Biochemist: The starting design is a 116-residue nanobody against the bacterial large ribosomal subunit protein bL12.

Target: MTKDQIIEAIKGMTVLELNELVKACEEEFGVSAAAPVMMGGAPGAAAAPVEEKTEFDVVLASAGAEKIKVIKVVRELTGLGLKEAKDLVDGAPKTLKEGVSKQEAEEIKAKLTEVGASVEVK

Starting binder: EVKLVESGGGLVQPGGSLRLSCAASGSDSSIAVYGWYRQTPGKQRDLVADILDEDDTDYGDSVKGRFTISRDNTKNTVYLQMNSLKPEDTAVYYCYGLDEAFYDYWGQGTQVTVSS

The two are predicted to dock like this:
Amino acid sequence: MTKDQIIEAIKGMTVLELNELVKACEEEFGVSAAAPVMMGGAPGAAAAPVEEKTEFDVVLASAGAEKIKVIKVVRELTGLGLKEAKDLVDGAPKTLKEGVSKQEAEEIKAKLTEVGASVEVK
Amino acid sequence: EVKLVESGGGLVQPGGSLRLSCAASGSDSSIAVYGWYRQTPGKQRDLVADILDEDDTDYGDSVKGRFTISRDNTKNTVYLQMNSLKPEDTAVYYCYGLDEAFYDYWGQGTQVTVSS
Repeated sequence: MTKDQIIEAIKGMTVLELNELVKACEEEFGVSAAAPVMMGGAPGAAAAPVEEKTEFDVVLASAGAEKIKVIKVVRELTGLGLKEAKDLVDGAPKTLKEGVSKQEAEEIKAKLTEVGASVEVK
Repeated sequence: EVKLVESGGGLVQPGGSLRLSCAASGSDSSIAVYGWYRQTPGKQRDLVADILDEDDTDYGDSVKGRFTISRDNTKNTVYLQMNSLKPEDTAVYYCYGLDEAFYDYWGQGTQVTVSS
């Protein structure tokens, strides 16, 4: 059962029918509708096992126009000296970090994107 | 066009202090960030310290707490205050600068020797 199939079924419901579905879910799973996750977490949607990549590499694809600002972020992220950080930026695309969590990788991407860089999470 | 000139090196006893200076000169000596590196014979240059502004500095692990980098933008000069010097600090110290156009520059190097 795909997400799109579930969404299509919900689109066919009136507000009253959806409210009844929510109440039925509360009874079936012993949870409160005060936890909005029940609205987005229909029983079938939570069951699928997903093989998730747990380690990610962060690649500086391009430094953009504000290279000095990128250097400041890269230095903070990598602990590299100024010359080494400059060489990394000049040599883009270059890997900045390897084997980090998805959350850490996205935080790094956001920080570098804020200063104009292009970043890939692999 | 831009030149970096180091001064202040020399011979000092262990436990002593030295202050290195690096002056940037040229018609548009607009160095955005500075660093100090050091090199012993047969080895690559190692980071000693860098400074992006007066509150944004970093140091190599072996010099933290003993060395202080600072800059005076009105004089286009970066300094390295070296305290509690040890024989392993003996090296040629190089000034490094990166301008706003992303060009880098190295000074000629100044010898620091820590020996009793």

Numbering runs sequentially along each chain, without an antibody scheme. How does the binder sit?

Structural biologist: All structures and outcomes here are computed rather than measured, so real binding may differ. The nanobody covers a mostly helical, lysine-rich patch. In CDR2, D50 and D56 form salt bridges with target R75, and D53 with target K72. In CDR3, L98 and F102 lie against target I68 and K86, while D104 pairs with target K83 and K86. CDR1 touches target I68 and L82, and the framework meets target G81 through E84.

Biochemist: What happens with D50H and L52N in CDR2?

Structural biologist: Predicted affinity falls sharply. D50 pairs with target R75 and hydrogen-bonds to the target's L82 backbone, while L52 rests against target K72 and R75. The mutant cannot be placed reliably. Losing both a charge and a hydrophobic surface may be responsible, but their effects cannot be separated.

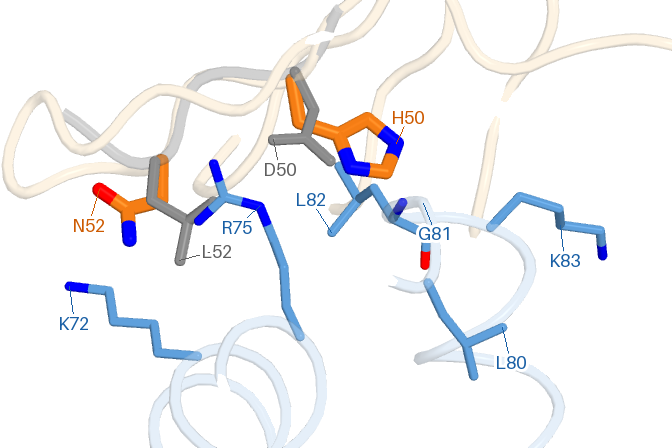
D50H and L52N overlaid on the earlier pose near target K72, R75 and L82, with old side chains gray, new ones orange and target residues blue. Here and below, any dashes link polar atoms that lie close in one sampled model; the description keeps to bonds found in a majority of the models.

Biochemist: And Y96W with L98W in CDR3?

Structural biologist: Predicted binding is weaker, so the starting design remains the incumbent. Y96 lies against target L82 and K83, and L98 against target I68 and K86. Two tryptophans may be too bulky here, though the mutant's position is too uncertain to tell.

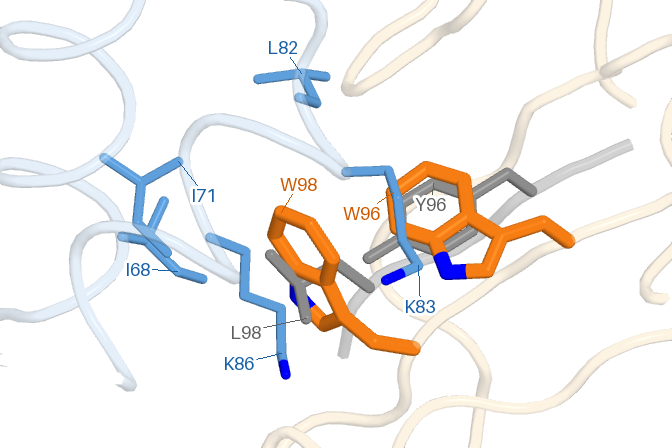
Y96W and L98W near target I68, L82, K83 and K86.

Biochemist: What about L52Y and D56L in CDR2?

Structural biologist: Predicted affinity rises, and this mutant becomes the incumbent. Y52 keeps leucine's contact with target K72, reaches target I68 and hydrogen-bonds to target R75. L56 trades the salt bridge to R75 for packing against K72, and binder D50 stops packing against target L82. Tyrosine's combination of ring and hydroxyl may suit this partly hydrophobic, partly charged surface, but either replacement could supply the gain.

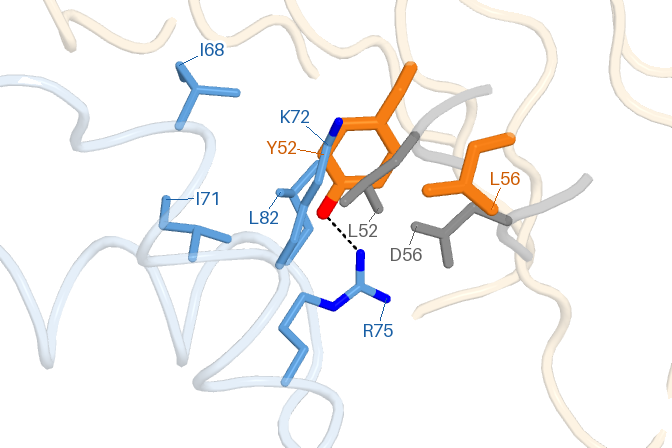
L52Y and D56L near target I68, K72 and R75.

Biochemist: How does F102Y in CDR3 fare?

Structural biologist: It is computed to be unfavorable. F102 nestles among target K67, I68, I71, K86, V89 and D90. Tyrosine adds a hydrogen bond to D90 but loses V89, and binder L98 leaves target I68, although D50 regains contacts with target L82. The new bond perhaps fails to repay the cost of accommodating a hydroxyl.

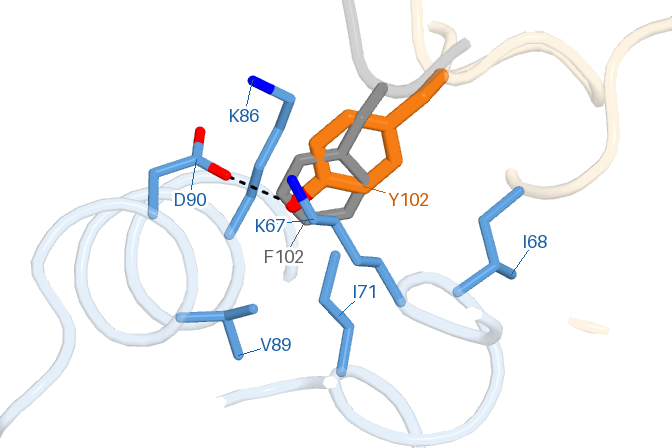
F102Y among target K67, I68, I71, K86, V89 and D90.

Biochemist: And Y34F in CDR1?

Structural biologist: Predicted affinity is essentially unchanged, and the incumbent stays. Either ring only grazes target L82, suggesting that the hydroxyl does little at the interface.

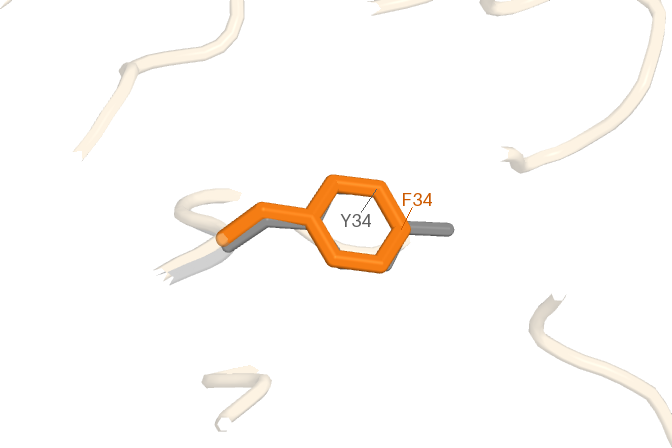
Y34F, with no target residue close enough to draw.

Biochemist: What do G35T in CDR1 and Y52W in CDR2 do?

Structural biologist: Together they weaken predicted binding. T35 reaches target L82, where glycine has no steady contact. W52 lies against target I71 and K72 but lacks tyrosine's hydrogen bond to target R75, and binder D104 loses its salt bridge to target K86. Those polar losses may outweigh the added packing.

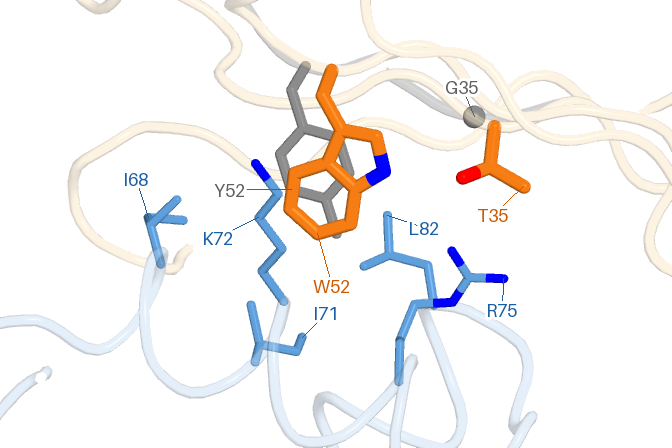
G35T and Y52W near target I71, K72, R75 and L82.

Biochemist: What about D104K in CDR3?

Structural biologist: Predicted affinity falls steeply. D104 pairs with target K83 and K86, despite the like charge of target D87 nearby. No dependable arrangement emerges for the mutant, but lysine would plausibly turn that attraction into repulsion.

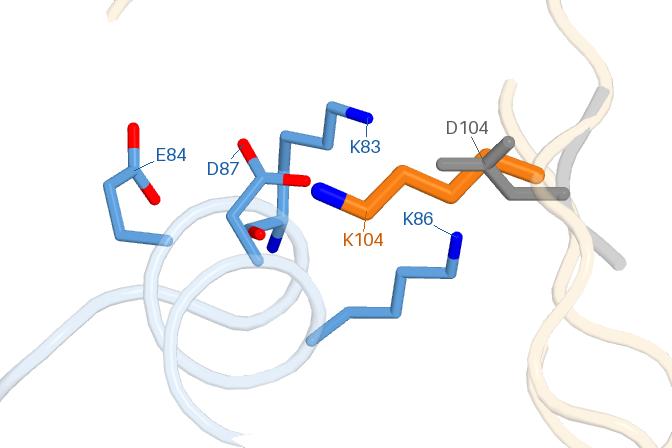
D104K overlaid on the earlier pose beside target K83, E84, K86 and D87.

Biochemist: And D50Q in CDR2 with D104Q in CDR3?

Structural biologist: The pair is computed to be strongly unfavorable. The aspartates form salt bridges with target R75, K83 and K86, which neutral glutamine cannot do. The mutant has no trustworthy placement, but the result suggests that at least one of these charges matters.

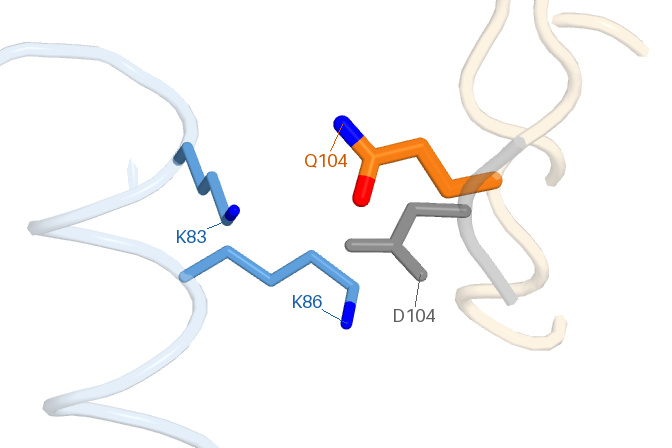
D104Q beside target K83 and K86.

Biochemist: What follows from L98D in CDR3?

Structural biologist: Predicted binding is much weaker. Leucine sits against target I68 and K86, while aspartate's contacts cannot be assigned with confidence. Despite the nearby lysine, this spot probably needs hydrophobic surface, and burying a charge is costly.

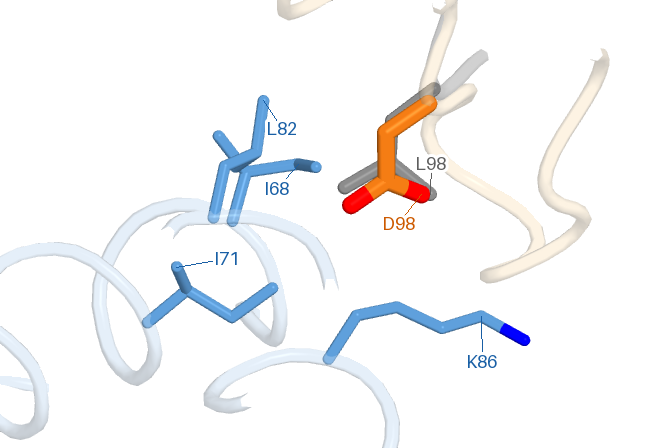
L98D overlaid on the earlier pose near target I68, I71, L82 and K86.

Biochemist: How about D58N in CDR2?

Structural biologist: Predicted binding is stronger, and N58 joins the incumbent. D58 has a salt bridge to target R75, which asparagine only brushes, while binder D50 regains packing against target L82. Since D50 already pairs with R75, a second acid may be dispensable, though the contacts do not fully explain the gain.

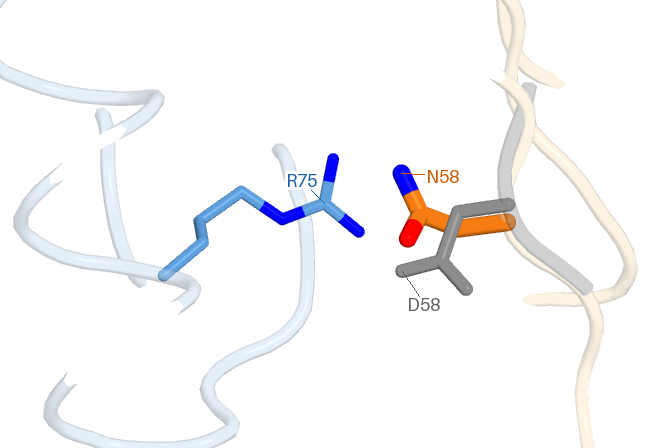
D58N beside target R75.

Biochemist: And L98W with F102L, both in CDR3?

Structural biologist: There is a large fall in predicted affinity. W98 retains target I68 and K86, but L102 loses target V89 and D90 while gaining a backbone hydrogen bond to K86. Among other shifts, binder A32 leaves target I68, and Y52 loses its hydrogen bond to target R75. Moving the bulk from one position to the other may spoil the fit, with neither replacement clearly to blame.

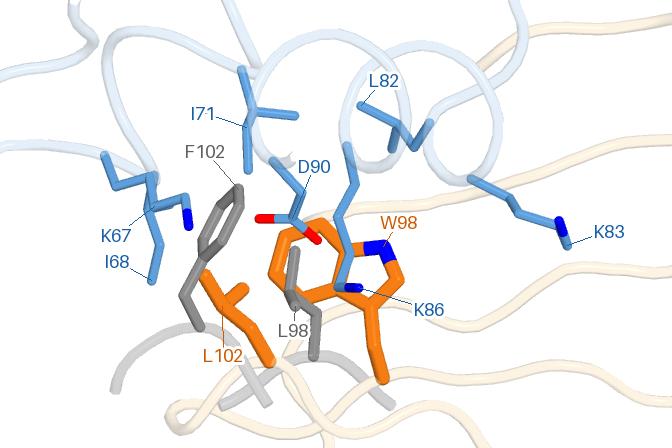
L98W and F102L near target I68, I71, K86 and D90.

Biochemist: What does D55G in CDR2 do?

Structural biologist: It is computed to be favorable and is carried forward. Neither residue contacts the target steadily. However, binder E54 gains a salt bridge to target K72 as L56 leaves that lysine, and framework Y37 settles against target K83. Glycine may act indirectly by letting the loop adjust.

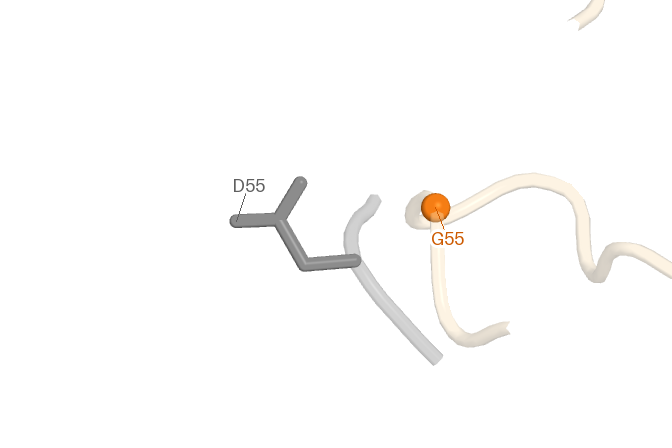
D55G, with no target residue near enough to show.

Biochemist: And Y52D in the same loop?

Structural biologist: Predicted binding is far weaker. Aspartate keeps target K72 and turns the hydrogen bond with target R75 into a salt bridge, but both this position and binder V33 lose target I68. Even with binder D53 pairing with K72, extra charge apparently cannot substitute for tyrosine in this already acidic loop.

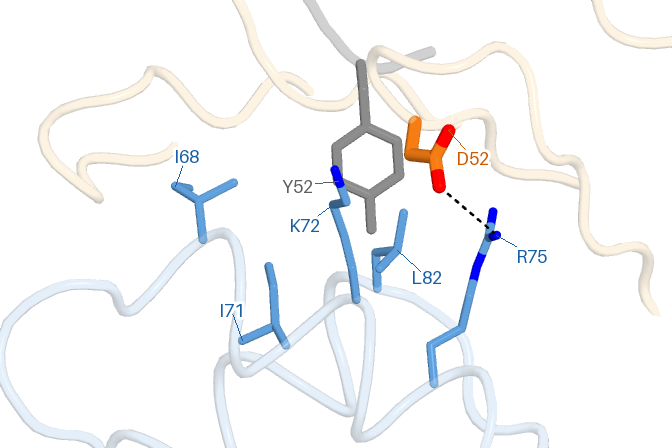
Y52D near target I68, K72 and R75.

Biochemist: What about V33I in CDR1 with E100W in CDR3?

Structural biologist: Predicted affinity rises, making this the incumbent. W100 packs against target I68, which glutamate hardly reaches, while I33 keeps target L82 and gives up I68. Binder D53 gains a salt bridge to target K72, although Y52 leaves I68 and framework Y37 loses some contacts. Covering I68 with a large ring may help, but neither replacement is seen alone.

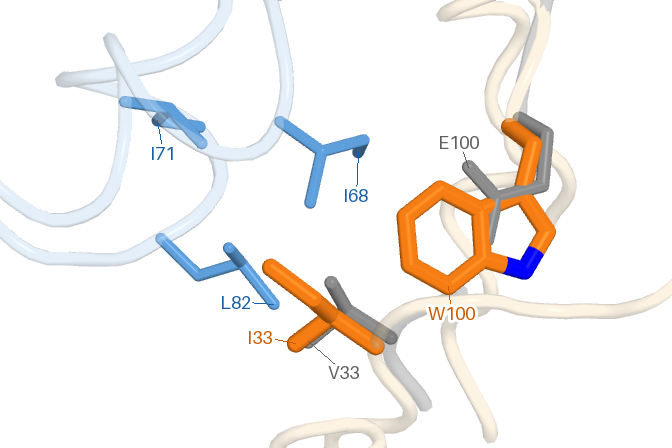
V33I and E100W near target I68, I71 and L82.

Biochemist: How does G35S in CDR1 fare?

Structural biologist: Predicted affinity falls. Serine, like glycine, only skims target L82. Binder L98 gains packing, but L47 leaves target G81, D50 leaves L82, and D104 loses its salt bridge to target K86. That bridge also disappears in the mutant containing G35T, so a side chain here may shift the interface.

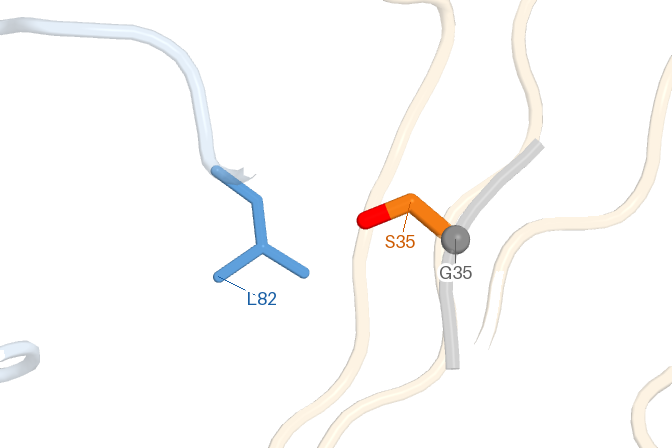
G35S beside target L82.

Biochemist: And A32L in CDR1?

Structural biologist: The replacement is computed to be highly unfavorable. Both residues touch target I68, but with leucine, binder L98 loses I68, L47 loses target G81, and D53 loses its salt bridge to target K72. Although framework Y37 gains contacts, the larger side chain probably crowds the site.

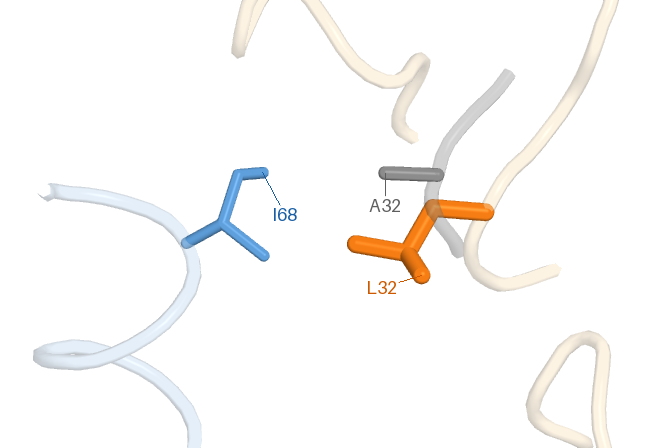
A32L beside target I68.

Biochemist: Which design is best overall?

Structural biologist: The incumbent carrying V33I, L52Y, D55G, D56L, D58N and E100W. Its predicted binding is much stronger than the starting design's, and its interface is modelled with confidence.

Final binder: EVKLVESGGGLVQPGGSLRLSCAASGSDSSIAIYGWYRQTPGKQRDLVADIYDEGLTNYGDSVKGRFTISRDNTKNTVYLQMNSLKPEDTAVYYCYGLDWAFYDYWGQGTQVTVSS

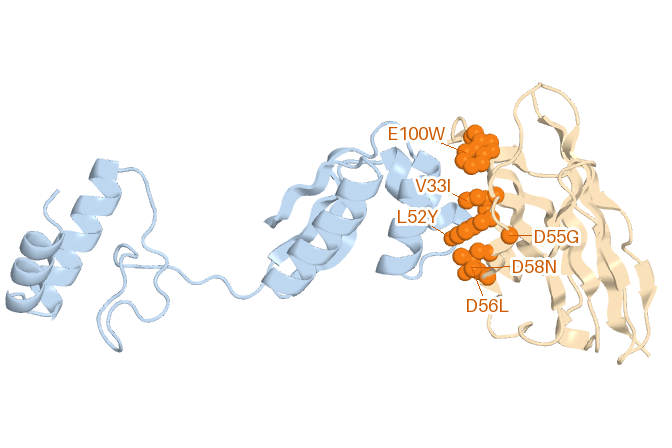
The final complex, with the target pale blue, the binder pale orange and side chains that differ from the start as orange spheres.

Biochemist: What does this target want from a binder?

Structural biologist: The predictions favor hydrophobic cover for target I68, I71 and L82, together with well-placed acids. Binder A32, I33, Y96, L98, W100 and F102 supply the cover. D50 pairs with target R75, D53 and E54 with target K72, and D104 with target K83 and K86. Binder Y52 offers both a ring and a hydrogen bond, while framework Y37, L47 and W106 hold the stretch around target G81 and K83.

They also favor keeping binder position 32 small, glycine at 35 and 55, neutral asparagine at 58, leucine at 98 and phenylalanine at 102. They argue against reversing the charge at 104, neutralizing 50 and 104 together, or putting aspartate at 52 or 98. Even on this positively charged patch, an added salt bridge or hydrogen bond need not raise predicted affinity when packing is lost with it.